# Mutations in a minibinder against a Bermanella universal stress protein

The target is a universal stress protein family protein from Bermanella.

Target sequence: MINRILFATDLGIYNPYLMSQLSVLAHSTGARVDLVHAIEPMGVFAESILSIYMTPDDQKHLRNSGMPQVMEHIRQQVLDSLKVEIDEMPNKFTISDVIVEIGPPSDIIIKHARQCRSDLIVIGSHSGQGDGEAMIGSVAGKVLRKASVPVYFLPTACLREGL

Starting binder: SLRTLFLYLFARKLDMVERYGLDIEKEYDEFFEEYEEYVENNPELSEEEKEEMRELIEEMRELVEEIKNQ

The two are predicted to dock like this:
Amino acid sequence: MINRILFATDLGIYNPYLMSQLSVLAHSTGARVDLVHAIEPMGVFAESILSIYMTPDDQKHLRNSGMPQVMEHIRQQVLDSLKVEIDEMPNKFTISDVIVEIGPPSDIIIKHARQCRSDLIVIGSHSGQGDGEAMIGSVAGKVLRKASVPVYFLPTACLREGL
Amino acid sequence: SLRTLFLYLFARKLDMVERYGLDIEKEYDEFFEEYEEYVENNPELSEEEKEEMRELIEEMRELVEEIKNQ
């Protein structure tokens, strides 16, 4: 019985479509949905911008007490964006939690699937932020290899080809 | 502080745009407009704090314009 779905999203251009497909599944099963958005660690260029514009005291404050505030702000922005999309869905479903965390996406997805005791992981086949066709779902591929529960794969190929 | 929060989120946006080749005009315009509204409509900020944030946001807009012109 599917009771807890973990939906992993990059909040990219395919997200409204993926949410629509998710809503059909979640409605038909009556499952609760936990949404996870993994934020990749920043690259060297972005880190250098922070080092230029933040004083050492700012950086210490960020590390010691500011990061929970930053993460909650990001989470609220995600919630606000999703609320509009969910209210417009033809198939209503319950989102139990929205998880935003910095780290490698596949590791974050697997960790939270275990912690939430998810019965199913739902992911798109490609990110809206993918690079090439050779990079088809690198996160999805890693999740498939690591998951201890079924993975429900939402294909995006028709959207990539324009319909 | 709001300064630290803004700088971190700006760096996140810059990282995402660079890493994934996102639409520079769309992503930064939306980001800056959101924060300008947040600053202006925030009742917990003094006028001095609002002015400091306006200057920081403008400085970051100028940085983005320099990036776009390279």

All structures and binding outcomes here come from prediction, and none has been measured.

## Ala11→Glu and Leu22→Tyr

The Ala11→Glu, Leu22→Tyr mutant should bind far less avidly than the starting design. Binder Ala11, in the first helix, rests against the target's Met42 and Leu50, while loop residue Leu22 only grazes target Gln129. The mutant has no reliable modelled pose. A carboxylate probably suits that greasy patch poorly, though the tyrosine may share the blame.

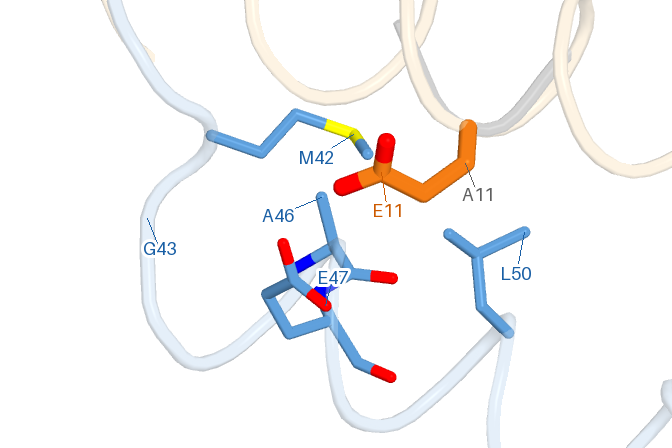
Ala11→Glu laid onto the earlier pose near target Met42 and Leu50, with the old side chain gray, the new one orange and target residues blue. In every panel, a dashed line is a polar contact in that particular model; the text counts only contacts that most of the models share.

## Asp15→Ile and Tyr20→Ser

With Asp15→Ile and Tyr20→Ser, binding would probably be severely compromised. Binder Asp15 lies against the target's Met42 and Ala46 and hydrogen-bonds to its Gly43 backbone, while binder Tyr20 bonds to target Glu40. No dependable pose emerges, perhaps because isoleucine's side chain cannot hydrogen-bond and serine has little reach.

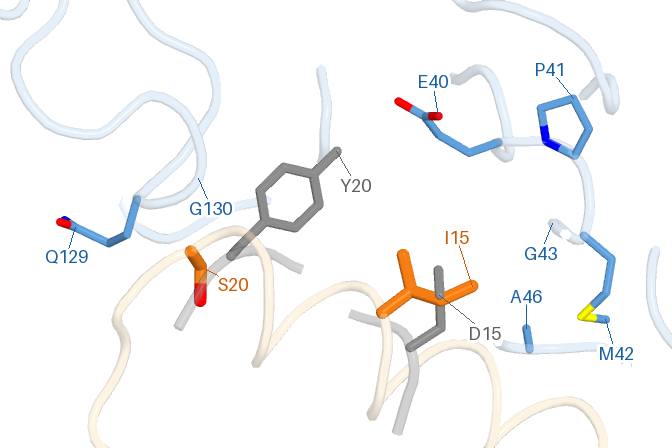
Asp15→Ile and Tyr20→Ser near target Glu40, Met42, Gly43 and Ala46.

## Ala11→Arg and Asp15→Gly

If we introduce Ala11→Arg and Asp15→Gly, we expect looser binding. The mutant's placement is uncertain. Arginine brings bulk and charge to the target's Met42 and Leu50, while glycine gives up side-chain contacts and tends to destabilize helices. Either could be responsible.

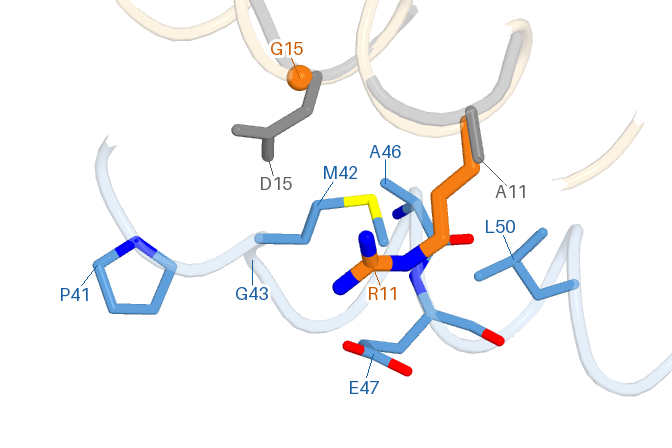
Ala11→Arg and Asp15→Gly laid onto the earlier pose near target Met42, Gly43 and Leu50.

## Met16→Glu and Arg19→Trp

Together, Met16→Glu and Arg19→Trp are expected to weaken the complex. Binder Arg19 forms a salt bridge with the target's Glu40 and a hydrogen bond to its Pro41 backbone. Tryptophan trades both for contact with target Gly130, and binder Tyr20 also loses its bond to Glu40. Binder position 16 hardly engages the target in either form, so the lost polar contacts are the likelier cause.

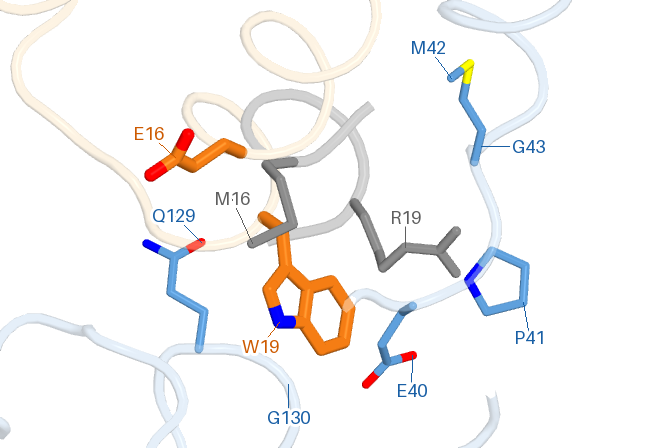
Arg19→Trp and Met16→Glu near target Glu40, Pro41 and Gly130.

## Leu5→Tyr and Leu14→Ile

The Leu5→Tyr, Leu14→Ile variant is predicted to lose affinity. Binder Leu5 meets the target's Val70 and His73, and binder Leu14 meets its Phe45 and Ala46. Tyrosine adds a hydroxyl and isoleucine branches closer to the backbone, either of which might disturb the fit, but there is no trustworthy pose to tell.

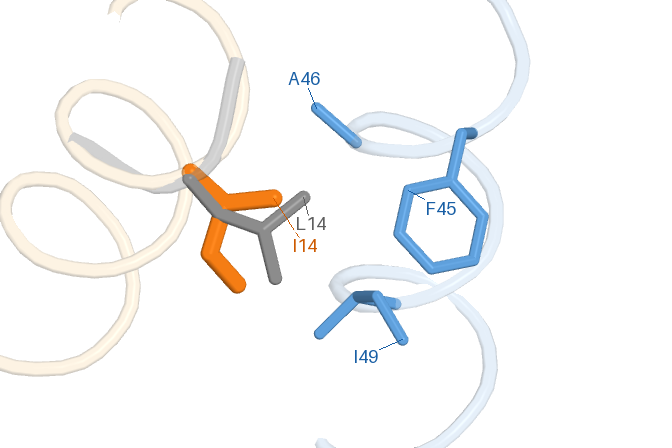
Leu14→Ile laid onto the earlier pose beside target Phe45, Ala46 and Ile49.

## Thr4→Val and Leu5→Phe

The Thr4→Val, Leu5→Phe mutant should bind more avidly than the starting design. Binder Thr4 touches the target's Leu62, and valine reaches its Asp58 and His61 as well. Binder Phe5 keeps leucine's partners, target Val70 and His73, and the backbone of binder Ser1 gains a hydrogen bond to target His61. Added nonpolar surface plausibly seats this end of the helix better. Both mutations are carried forward in the best design so far.

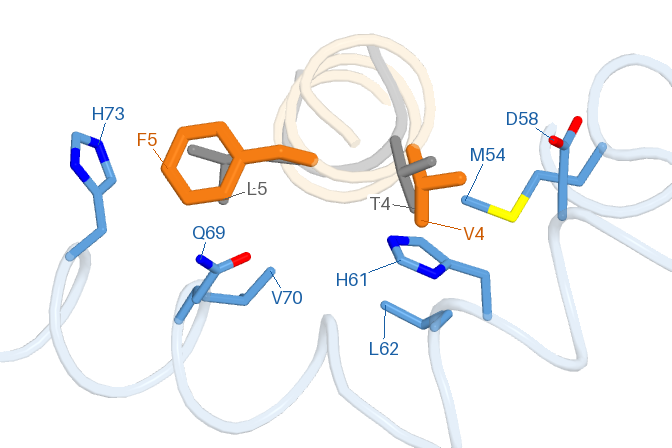
Thr4→Val and Leu5→Phe near target Asp58, His61, Leu62, Val70 and His73.

## Glu44→Lys and Glu59→Lys

With Glu44→Lys and Glu59→Lys, binding would probably be essentially untouched. Binder loop position 44 has no lasting target contact with either charge. In the third helix, Glu59 leans on the target's Tyr53 and lysine does not, which suggests that this contact matters little. Neither mutation is kept.

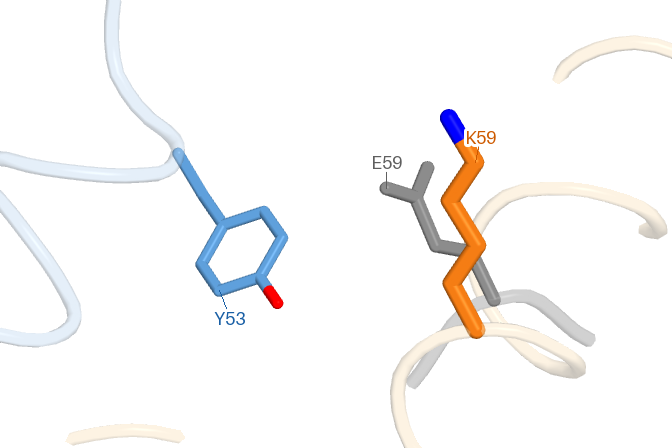
Glu59→Lys beside target Tyr53.

## Met16→Lys and Arg19→Lys

If we introduce Met16→Lys and Arg19→Lys, the predicted result is looser binding. Binder Lys16 picks up contact with the target's Gln129. Binder Lys19 still bonds to the target's Pro41 backbone but loses the salt bridge to Glu40, so positive charge alone may not replace arginine's longer, forked side chain. The pose also shifts, drawing the binder's N-terminal end away from target His61 and Val70.

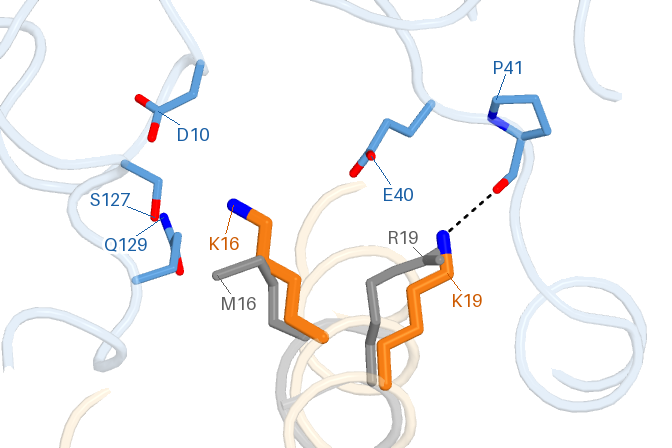
Arg19→Lys and Met16→Lys near target Glu40, Pro41 and Gln129, with the old binder laid onto the new pose.

## Asp15→Ser and Glu18→Gln

The pair Asp15→Ser and Glu18→Gln is expected to weaken the complex. Binder Ser15 retains the hydrogen bond to the target's Gly43 backbone but not the packing against Met42 and Ala46. Binder Gln18 lies on target Phe45, as glutamate does. The thinner packing at position 15 may be the cost in this pose.

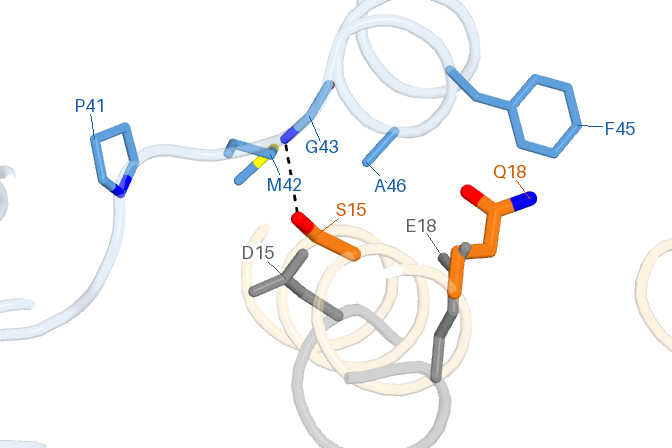
Asp15→Ser and Glu18→Gln near target Met42, Gly43, Phe45 and Ala46.

## Tyr20→His and Met60→Trp

The Tyr20→His, Met60→Trp variant is predicted to lose much of its affinity. In the best design so far, binder Tyr20 only brushes the target's Ser127 and Gly128, while Met60, in the third helix, rests on target Tyr53. A rigid indole might crowd that site, but the mutant cannot be placed reliably and the cause stays open.

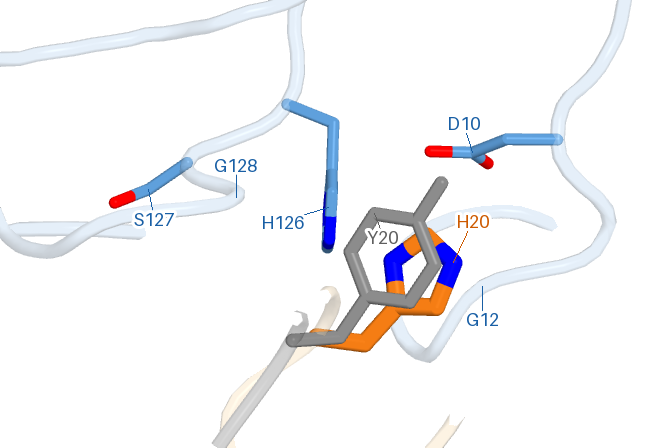
Tyr20→His laid onto the earlier pose near target Ser127 and Gly128.

## Asp15→Glu and Tyr35→Phe

The Asp15→Glu, Tyr35→Phe mutant should bind far less avidly than the best design so far. Binder Glu15 keeps the target's Met42 and Gly43 but loses Ala46, and binder Glu18 leaves target Phe45. In the second helix, Phe35 lacks the hydroxyl that bonds to target His73. The longer acid and the missing bond may both count, though these modest changes hardly explain so large a drop.

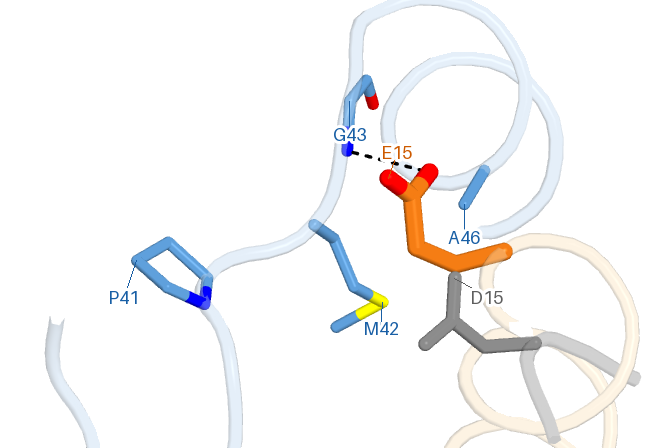
Asp15→Glu near target Met42, Gly43 and Ala46.

## Tyr8→Val and Arg19→Gln

With Tyr8→Val and Arg19→Gln, binding would probably be badly compromised. Binder Tyr8 fills a hydrophobic site formed by the target's Met42, Leu50, Leu62, Met67 and Val70. Valine is likely too small to span it, and neutral glutamine cannot form a salt bridge with target Glu40. No convincing pose remains.

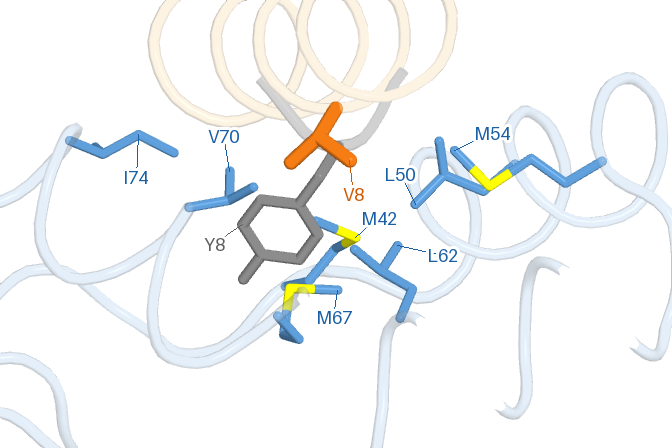
Tyr8→Val among target Met42, Leu50, Leu62, Met67 and Val70.

## Asp15→Ser and Met16→Lys

If we introduce Asp15→Ser and Met16→Lys, we expect much tighter binding. Binder Ser15 packs against the target's Met42 and hydrogen-bonds to its backbone, while binder Lys16 only skims target Gly128.

The pose shifts as well. Binder Ser1 exchanges target His61 for Ser81, and binder Arg3 gives up a salt bridge to target Asp58. Binder Val4 gains the target's Val78 and Ser81, and binder Phe5 settles among its Leu11, Ser81, Leu82 and Glu85.

Each mutation has already appeared in a pair predicted to bind worse, so neither earns the credit alone. The gain plausibly comes from the new seating that the combination allows. Both are carried forward in the best design so far.

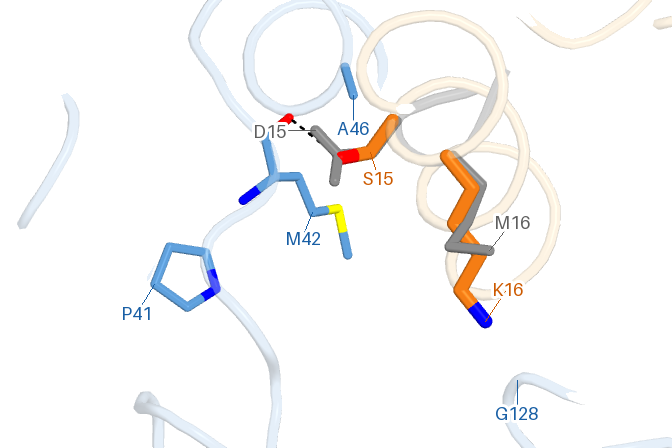
Asp15→Ser and Met16→Lys near target Met42 and Gly128, with the old binder laid onto the new pose.

## Phe5→Leu and Leu9→Gly

Together, Phe5→Leu and Leu9→Gly are expected to leave the complex about as stable. Binder Leu5 retains only the target's Ser81, and binder positions 5, 8 and 9 all lose contact with target Leu11. The contacts do not explain why this costs so little, but that packing seems dispensable. Neither mutation is kept.

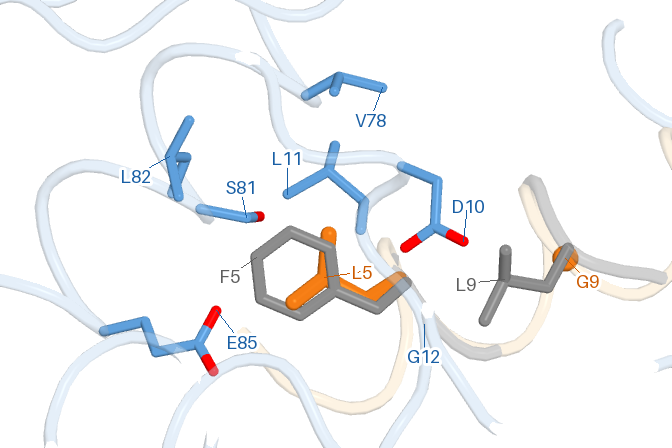
Phe5→Leu and Leu9→Gly near target Leu11, Ser81, Leu82 and Glu85.

## Glu18→Gln and Tyr35→Phe

The Glu18→Gln, Tyr35→Phe variant is predicted to keep roughly the affinity of the best design so far. Binder Gln18 still lies on the target's Phe45. In this pose binder Tyr35 packs against target Ile13 instead of bonding to His73, and phenylalanine does the same. Neither the charge nor the hydroxyl appears necessary here. The mutations are not adopted.

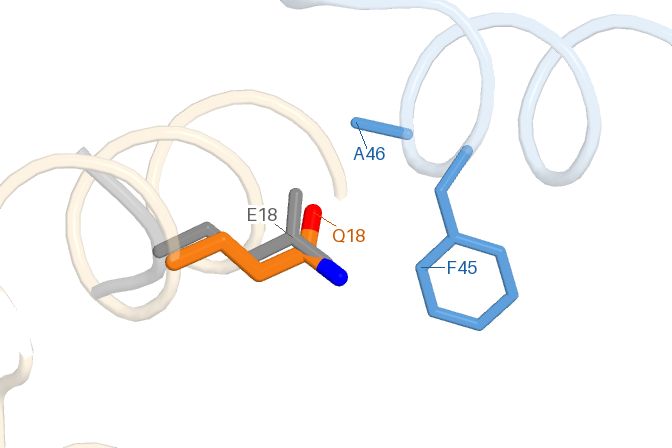
Glu18→Gln beside target Phe45 and Ala46.

## Phe5→His and Met60→Arg

The Phe5→His, Met60→Arg mutant should bind less avidly than the best design so far. Binder His5 swaps the phenyl ring's packing for a hydrogen bond to the target's Leu11 backbone, and binder Val4 loses target Val78 and Ser81. Binder Arg60 stays on target Tyr53 and adds a hydrogen bond to it. The new bonds may not repay the cost of taking polar groups out of water, or the loosening around Val4.

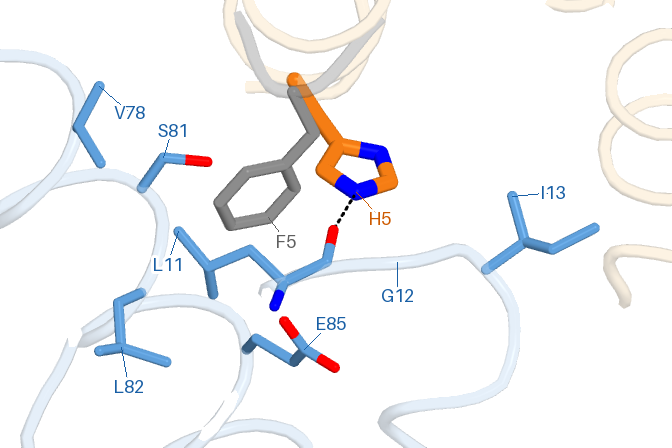
Phe5→His near target Leu11, Val78, Ser81, Leu82 and Glu85.

## What the target wants from a binder

The best design overall carries Thr4→Val, Leu5→Phe, Asp15→Ser and Met16→Lys. It is predicted to bind far better than the start, with a confidently modelled interface.

Final binder: SLRVFFLYLFARKLSKVERYGLDIEKEYDEFFEEYEEYVENNPELSEEEKEEMRELIEEMRELVEEIKNQ

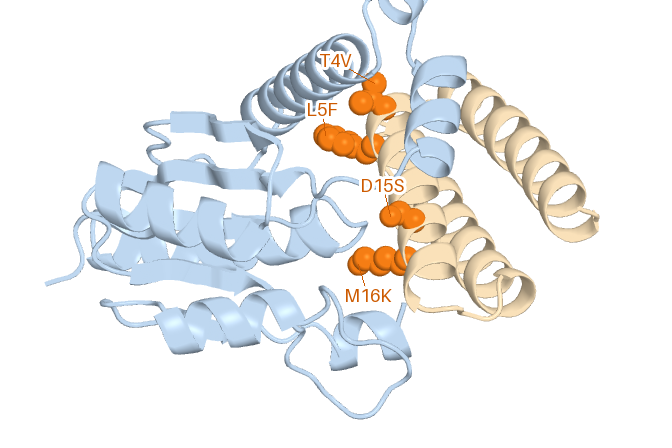
The final complex, with the target pale blue, the binder pale orange and side chains that differ from the start as orange spheres.

The predictions favor a first helix with a largely hydrophobic face. Binder Val4 meets the target's Met54, Gln77, Val78 and Ser81, and position 5 takes phenylalanine or leucine. Binder Tyr8 supplies a large ring against target Ile39, Met42 and Val78, with a hydrogen bond to His37. Small Ala11 sits against target Leu50, and binder Leu14 covers target Phe45 and Ala46.

Farther along, the predictions favor polar groups that reach the target's Glu40–Met42 loop: serine at binder position 15, when paired with Lys16, and arginine at 19. The other helices add support, with a ring at binder position 35 on target Ile13 and binder Met60 on target Tyr53.

Since mutations come in pairs, the things to avoid are inferences. They include bulky charged residues at binder position 11, polar rings at 5, shrinking Tyr8, replacing Arg19, Tyr20 or Met60, and isoleucine, glycine or glutamate at 15.